# Mutating an antibody against a Spiroplasma stress response protein

The target is an Asp23/Gls24 family envelope stress response protein from Spiroplasma, or possibly one domain of it.

Target sequence: MEKNSFESIANIVYSAVITVPGVAGFARLSEDDSGEESATLLITDYSQSIKLKQVEGKYVIDIFLILLEGSNIRDVSQEVQIRIKYELEKLESFPTDFTVNVHIQDLLV

Starting antibody Fv, numbered sequentially along each chain: VH: EVQLQQSGPELVKPGASVKISCKASGYRFIYYDMNWVKQSPEKSLEWIGEMFPLNGSTTYNQNFKAKATLTVDQSSSTAYMQLKSLTSEDSAVYYCAREKESDSVWWPNDLDVWGTGTTVTVSS VL: DIQMTQSPASLSASVGATVTITCRTSENIDGFLAWYQQRQGKSPQLLVYAADTLEDGVPSRFSGSGSGTQYSLKINSLQSEDVARYYCQHALQLPVTFGGGTQLEIK

Co-folded model of the target and the binder:
């Protein structure tokens, strides 16, 4: 697996996620040096909000999001999963057996 | 300042259980997988398993599924490993080790911070 | 599981020498290989990840190389503080496995 392949996966994930109503943006996976309590909203640099790894030959994708206040968290999260799975299954080189975990870190008011 | 402080040495009888703690500090505990590794007296290293503290997801080495149980207390930033039905072959130094943060979306299984180690001695 | 064959099992060299430790894998790991140093009585420390990238704070006399199924750790200008046990580990996927280790000594 090459770095450019992972970047392409991240771009596909980004493109799928921004189409889902109720998503405000991406949350920083780890805290900066500031020690802030709330999640940091990332609008353009989503690479810090996606964690891709492999477990027993299966890809596991963790995505960290901020939703708009009032969104149905379960429905938005499921729609994100569905759209990401749909776009990744189109890739010939990407395994068809993979998991998408959506983590909602905060709500934007 | 990232540190993994483990509980002290254990001297136990065959058939007993032991629970090893690993207290994390200096980073956001719930976002990094915590790993456990056994170092035998012959100095071989074996990966025991991994726990993602955010959601409790756990992956075990098949050789340790009947031996080890990994748990976490998010509020105290502490990971635990319980070893049961101890035999002399379980005498070893046990390490917790944190998954390295990646510069990209791909997170390989590099272990950048290791705990202080916990020696378990099973007396026969 | 991916098998890791590390050689040599032990190694003795003079200060200032160049030494090489090798790690062979049972299948292609795409360069996702880490090297660890464990000084006596201490916890392991990450030296190299992604086959050739030095962890911050590691002296530049250490270098990693390799691809596919064959990898090497090279230590130039060996120093007395380099006396340690060295392990390779594939980092491609879970479960991870380690090489058998190499004990490095100064002669």
């Amino acid at each position: 697996m090459e770095k450019n392949s992972f970047e392409s996966i991240a771009n596909i994930v980004y493109s799928a996620v921004i189409t889902v109503p109720g998503v405000a943006g991406f949350a920083r996976l780890s805290e900066d040096d500031s020690g802030e309590e709330s999640a940091t909203l990332l609008i353009t640099d989503y690479s810090q909000s996606i964690k891709l790894k492999q477990v027993e030959g299966k890809y596991v994708i963790d995505i960290f999001l901020i939703l708009l206040e009032g969104s149905n968290i379960r429905d938005v999260s499921q729609e994100v999963q569905i759209r990401i799975k749909y776009e990744l299954e189109k890739l010939e080189s990407f395994p068809t057996d993979f998991t998408v975990n959506v983590h909602i870190q905060d709500l934007l008011v | 300042e990232v540190q993994l402080q483990q509980s002290g040495p254990e001297l136990v009888k065959p058939g007993a259980s032991v629970k090893i703690s690993c207290k994390a500090s200096g980073y956001r505990f719930i976002y990094y997988d915590m790993n456990w590794v056994k170092q035998s007296p012959e100095k071989s290293l074996e990966w025991i398993g991994e726990m993602f503290p955010l959601n409790g997801s756990t992956t075990y080495n098949q050789n340790f599924k009947a031996k080890a149980t990994l748990t976490v207390d998010q509020s105290s930033s502490t990971a635990y490993m319980q070893l049961k039905s101890l035999t002399s072959e379980d005498s070893a130094v046990y390490y917790c080790a944190r998954e390295k943060e990646s510069d990209s979306v791909w997170w390989p299984n590099d272990l950048d911070v290791w705990g202080t180690g916990t020696t378990v001695t099973v007396s026969s | 599981d991916i098998q890791m064959t590390q050689s040599p099992a032990s190694l003795s060299a003079s200060v200032g020498a160049t030494v090489t430790i090798t790690c062979r894998t049972s299948e292609n790991i795409d360069g996702f290989l880490a090297w660890y140093q464990q000084r006596q009585g201490k916890s392991p420390q990450l030296l190299v990840y992604a086959a050739d990238t030095l962890e911050d704070g590691v002296p530049s006399r250490f270098s990693g190389s390799g691809s596919g199924t064959q990898y090497s750790l090279k230590i130039n200008s060996l120093q007395s503080e380099d006396v340690a046990r060295y392990y390779c580990q594939h980092a491609l996927q879970l479960p991870v496995t380690f090489g058998g280790g190499t004990q490095l000594e100064i002669k």

All structures and binding effects here come from computation, not measurement.

## The target's lysines and CDR-L3

Is it neutral for binding to combine heavy-chain D to S at position 33 with W to L at position 107?

Prediction: No, it is detrimental. Heavy-chain D33 forms salt bridges with target K51 and K53, whereas uncharged serine only grazes K53. Leucine at 107 keeps tryptophan's backbone hydrogen bond with target L52 and still lies against K51. Lost charge pairing is a plausible cause, but the mutations are not tested separately. The starting design remains the parent.

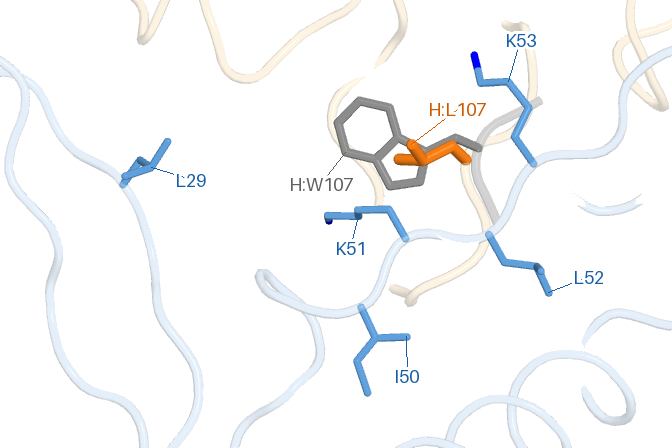
Heavy-chain W to L at position 107, with the old side chain gray, the new one orange, and target residues including K51, L52 and K53 blue. Dashes in these pictures mark polar contacts in a single prediction; some don't hold up in repeat predictions, and the text doesn't count them.

Would light-chain L to I at position 92 tighten or loosen the grip on the target?

Prediction: Neither, likely. Both side chains only brush target Q54, so moving a branch probably matters little. The parent keeps leucine.

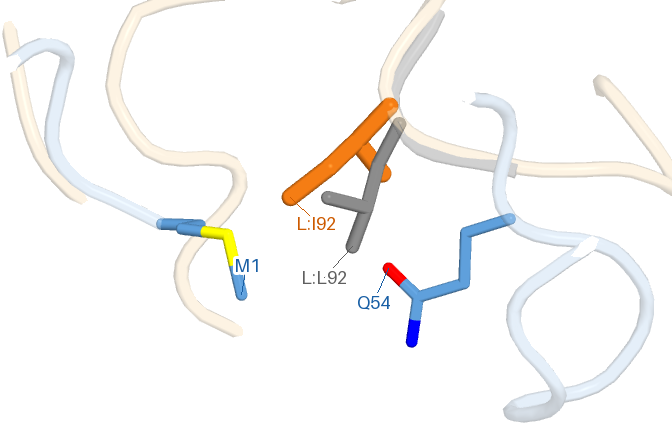
Light-chain L to I at position 92, with target M1 and Q54.

True or false: with light-chain L to T at position 94, the antibody no longer binds as well as the parent?

Prediction: False; it binds better. Backbone hydrogen bonds with target Q54 and E56 persist. Leucine's packing on target V55 gives way to a hydrogen bond from threonine to the E56 backbone, suggesting that a small polar side chain suits this strand end. Elsewhere, heavy-chain T59 settles against target E56 and the heavy-chain Y31 backbone bonds to target K51, while heavy-chain E50 loses its salt bridge with target K53. This variant becomes the parent.

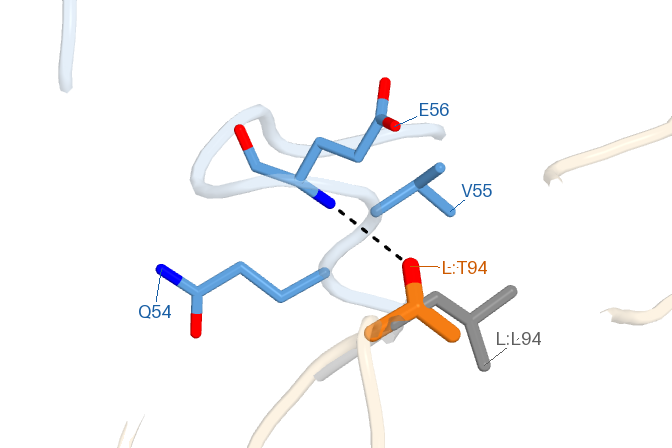
Light-chain L to T at position 94, with target Q54, V55 and E56.

## The hydrophobic patches and the strand end

Would a variant with heavy-chain L to P at position 54 and V to F at position 105 outcompete the parent for the target?

Prediction: No, plausibly it would lose. Heavy-chain L54 rests on target F64 and H103, but proline hardly reaches H103. Heavy-chain V105 nestles among target F6, A10, S47 and I50; phenylalanine leaves F6 and extends to E7, Y46 and L52. Either lost packing or an oversized ring could be responsible, and neither mutation is kept.

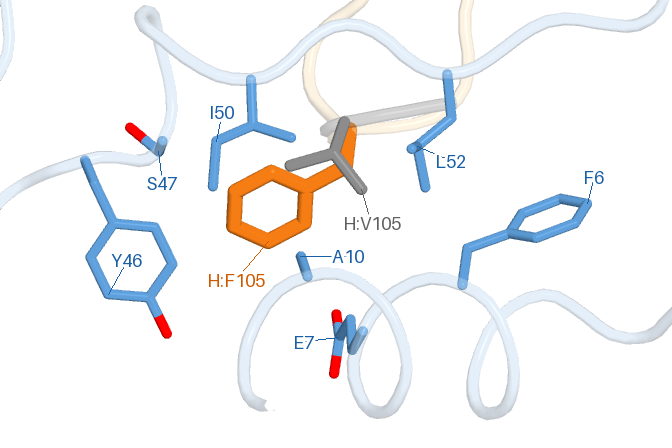
Heavy-chain V to F at position 105, with target F6, E7, A10, Y46, S47, I50 and L52.

What do you predict light-chain T to Y at position 94 does to complex formation?

Prediction: Complex formation is strongly disfavored. No reliable bound arrangement emerges, so tyrosine's contacts are unknown. Threonine's backbone pairs closely with target Q54 and E56, and a large ring may be hard to accommodate there. Threonine stays.

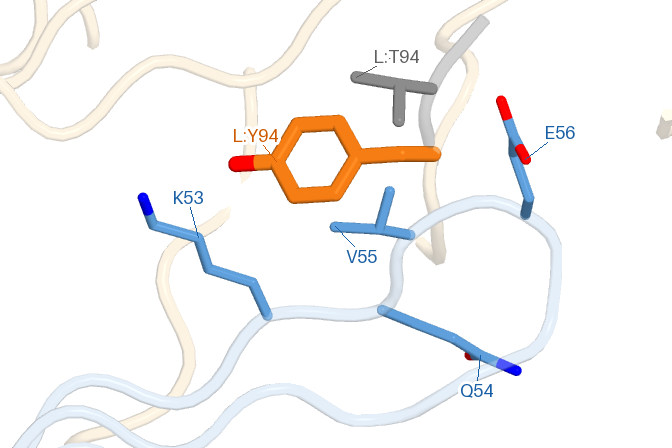
Light-chain T to Y at position 94, with target K53, Q54, V55 and E56.

Is heavy-chain Y to D at position 31 a neutral change for binding?

Prediction: No, it is detrimental. Tyrosine covers target L29 and F64 and hydrogen-bonds to Q105 and, through its backbone, K51. Aspartate touches only target S30, probably being too short and charged for this hydrophobic surface. Heavy-chain E99 also loses its salt bridge to target K51, though heavy-chain E50 regains K53. The parent is unchanged.

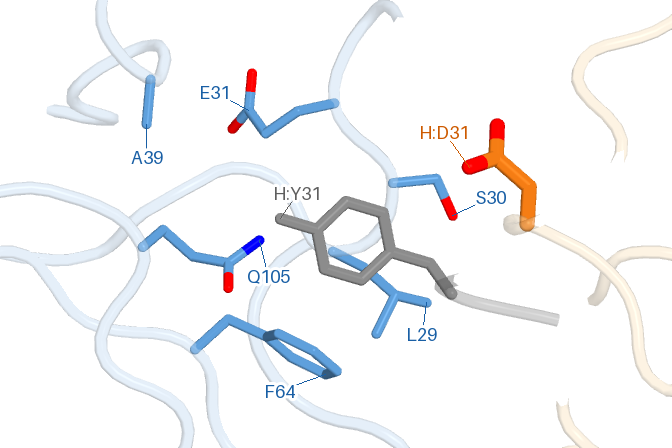
Heavy-chain Y to D at position 31, with target L29, S30, F64 and Q105.

Would heavy-chain T to L at position 59, together with light-chain P to H at position 95, tighten or loosen the grip?

Prediction: Loosen it, greatly. In the parent, heavy-chain T59 lies against target V55 and E56, and light-chain P95 skims E56. The variant cannot be placed on the target with confidence. Removing proline might unsettle the loop that holds light-chain T94, but blame cannot be divided between the mutations. Both are dropped.

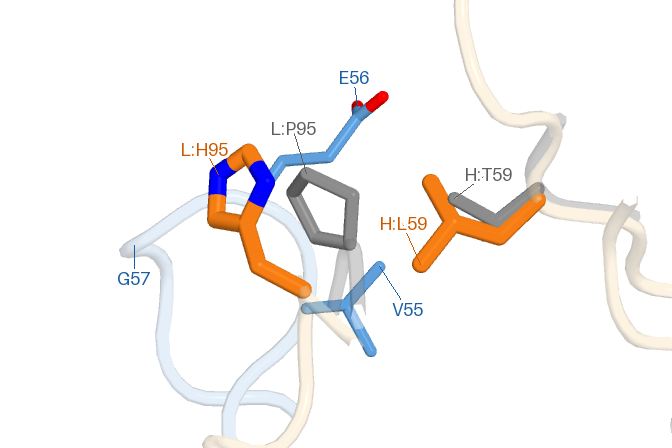
Heavy-chain T to L at position 59 and light-chain P to H at position 95, laid onto the parent's pose beside target V55, E56 and G57.

## CDR-H3 and its neighbors

True or false: with heavy-chain E to I at position 99, the antibody no longer binds as well as the parent?

Prediction: True, it binds far less well. Glutamate pairs with target K51 and K53, and with isoleucine no dependable complex is found. A hydrocarbon side chain cannot offset the lysines' positive charge, which likely explains the loss. Glutamate stays.

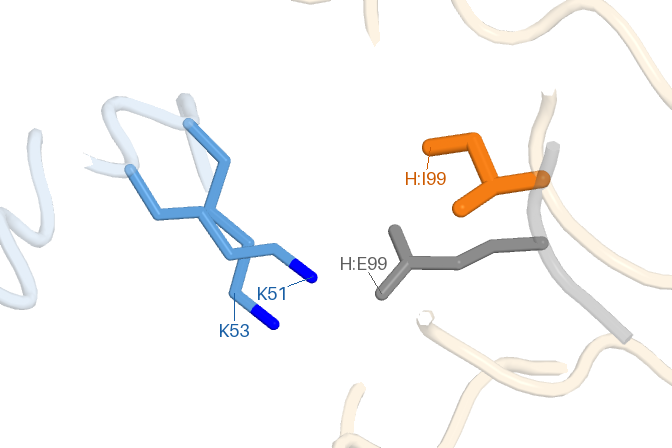
Heavy-chain E to I at position 99, with target K51 and K53.

Would a variant with heavy-chain W to F at position 107 outcompete the parent?

Prediction: No, plausibly it would lose. Both rings lie on target K51, and the backbone bond with target L52 survives. However, K51 loses its links to heavy-chain E99 and the heavy-chain Y31 backbone, while heavy-chain E50 picks up target K53. Tryptophan's broad ring may hold K51 in place, which also fits the earlier variant with leucine here. Tryptophan is retained.

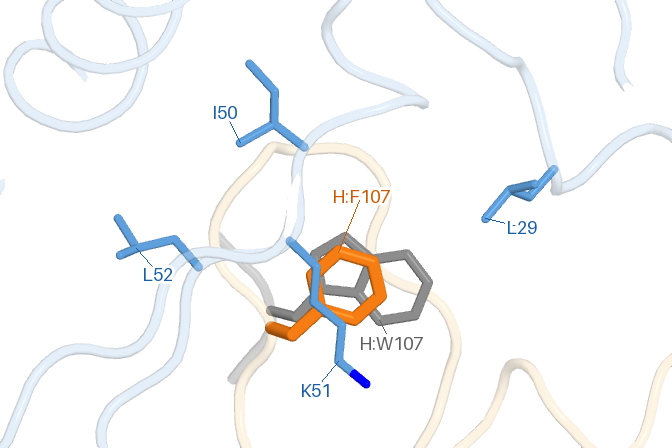
Heavy-chain W to F at position 107, with target L29, I50, K51 and L52.

What do you predict heavy-chain W to F at position 106 does to complex formation?

Prediction: Complex formation is favored. Phenylalanine touches the same target residues as tryptophan: F6, L52, K53 and Q54. Heavy-chain D33 also gains packing against target K53. The smaller ring may fit more comfortably between helix and strand, though the contacts do little to explain the gain. This variant becomes the parent.

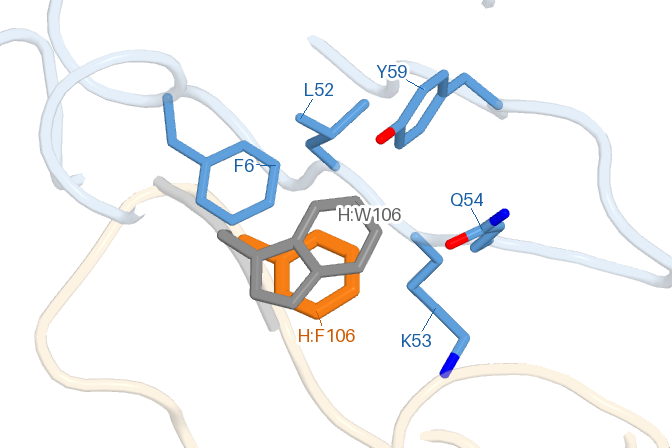
Heavy-chain W to F at position 106, with target F6, L52, K53, Q54 and Y59.

Is heavy-chain T to I at position 59 a neutral change for binding?

Prediction: Yes, about neutral. Isoleucine keeps threonine's contact with target V55 but not E56, and light-chain T94 loses its side-chain bond to the E56 backbone. That bond alone may therefore not explain the earlier gain at position 94. The parent keeps heavy-chain T59.

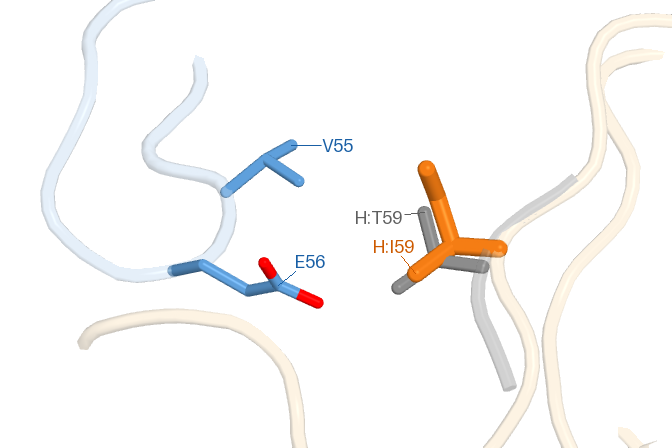
Heavy-chain T to I at position 59, with target V55 and E56.

Would heavy-chain V to Y at position 105, with light-chain T to H at position 94, tighten or loosen the grip?

Prediction: Loosen it, by a lot. Tyrosine, like phenylalanine before it, leaves target F6 and reaches E7 and Y46. Histidine keeps the backbone pairing but trades threonine's bond to target E56 for packing on V55. Heavy-chain Y31 also loses target K51 and F64. Both sites may dislike rings, although their shares of the loss are unknown. Neither mutation is kept.

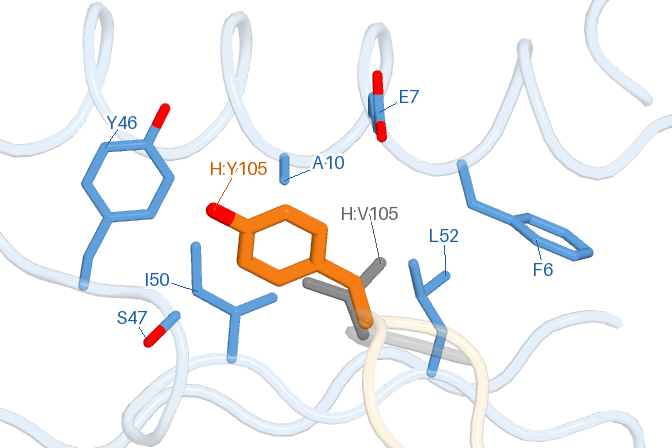
Heavy-chain V to Y at position 105, with target F6, E7, A10, Y46, S47 and I50.

True or false: with heavy-chain V to L at position 105, the antibody no longer binds as well as the parent?

Prediction: True, it binds less well. Leucine keeps target F6, A10 and I50 and reaches I9 and L52, but gives up S47. Light-chain D30 also loses its hydrogen bond to target M1. Every larger residue tried at 105 appears in a losing variant, suggesting a pocket sized for valine, which stays.

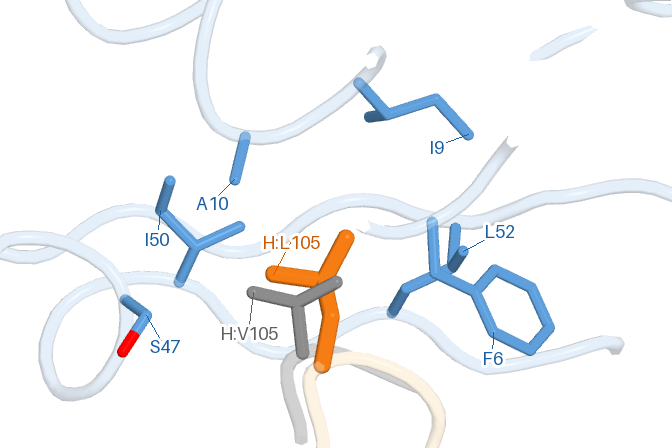
Heavy-chain V to L at position 105, with target F6, I9, A10, S47, I50 and L52.

## The rim of the interface

Would a variant with light-chain D to E at position 30 outcompete the parent?

Prediction: Plausibly not; they look evenly matched. Either acid hydrogen-bonds to the backbone of target M1, a chain end probably flexible enough to accommodate both lengths. Aspartate remains.

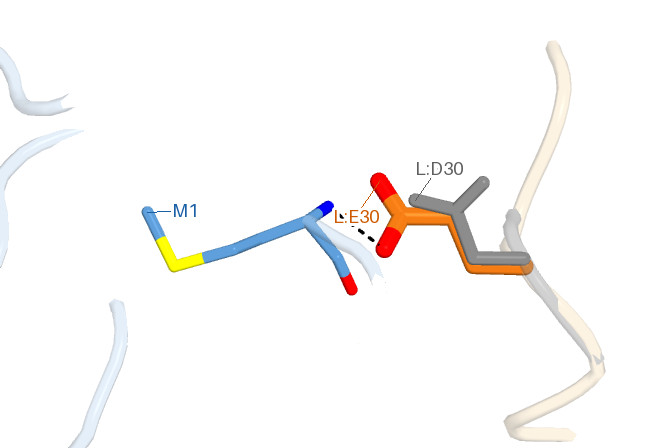
Light-chain D to E at position 30, with target M1.

What do you predict heavy-chain I to R at position 30, with N to T at position 55, does to complex formation?

Prediction: Complex formation is favored. Isoleucine has no lasting target contact, whereas arginine forms a salt bridge with target E37. Asparagine merely skirts target N101 and H103, whereas threonine sits against F64 and H103. Heavy-chain Y31 lets go of target K51, F64 and Q105, while heavy-chain F52 gains K51 and heavy-chain F106 gains target Y59. Added charge pairing and packing may both help, but neither mutation is isolated. Both are carried forward.

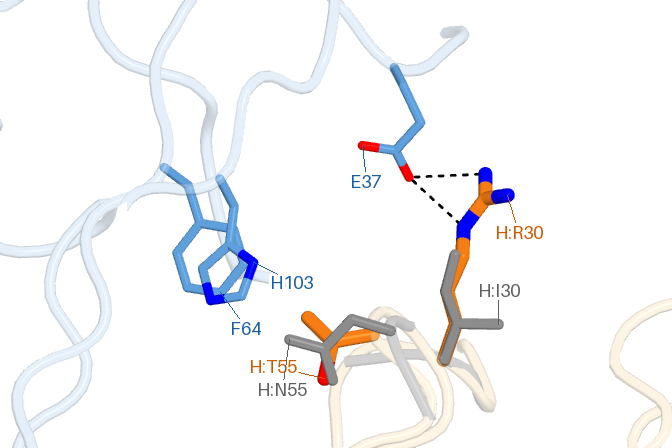
Heavy-chain I to R at position 30 and N to T at position 55, with the parent laid onto the variant's pose beside target E37, F64 and H103.

## The whole interface

This variant is the best overall, predicted to bind far better than the starting design. It carries light-chain T94 and heavy-chain R30, T55 and F106.

Final sequence: VH: EVQLQQSGPELVKPGASVKISCKASGYRFRYYDMNWVKQSPEKSLEWIGEMFPLTGSTTYNQNFKAKATLTVDQSSSTAYMQLKSLTSEDSAVYYCAREKESDSVFWPNDLDVWGTGTTVTVSS VL: DIQMTQSPASLSASVGATVTITCRTSENIDGFLAWYQQRQGKSPQLLVYAADTLEDGVPSRFSGSGSGTQYSLKINSLQSEDVARYYCQHALQTPVTFGGGTQLEIK

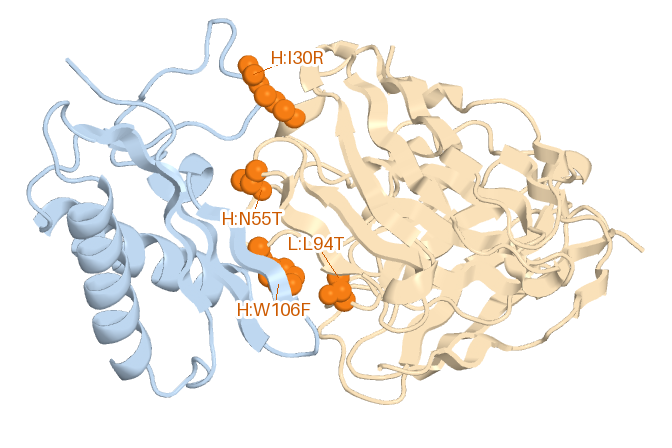
The final complex, with the target pale blue, the antibody pale orange, and side chains that differ from the start as orange spheres.

The predictions favor a binder that pairs its backbone with the target's strand, through heavy-chain 105 and 107 at target L52 and light-chain 94 at target Q54 and E56. Side-chain size matters along this stretch: compact valine at heavy-chain 105, phenylalanine at 106, tryptophan at 107, and threonine at light-chain 94.

They also favor acids facing target K51 and K53, most clearly heavy-chain E99, supported by D33 and E50. Heavy-chain Y31 suits target L29, and heavy-chain L54 and T55 cover the F64 patch. Heavy-chain R30 reaches target E37, though its benefit is seen only together with T55.

Conservative swaps at light-chain 30 and 92, or isoleucine at heavy-chain 59, make little predicted difference. The predictions argue against removing the acids near the lysines, enlarging heavy-chain 105, shrinking heavy-chain 107, placing aspartate at heavy-chain 31, or putting a ring at light-chain 94.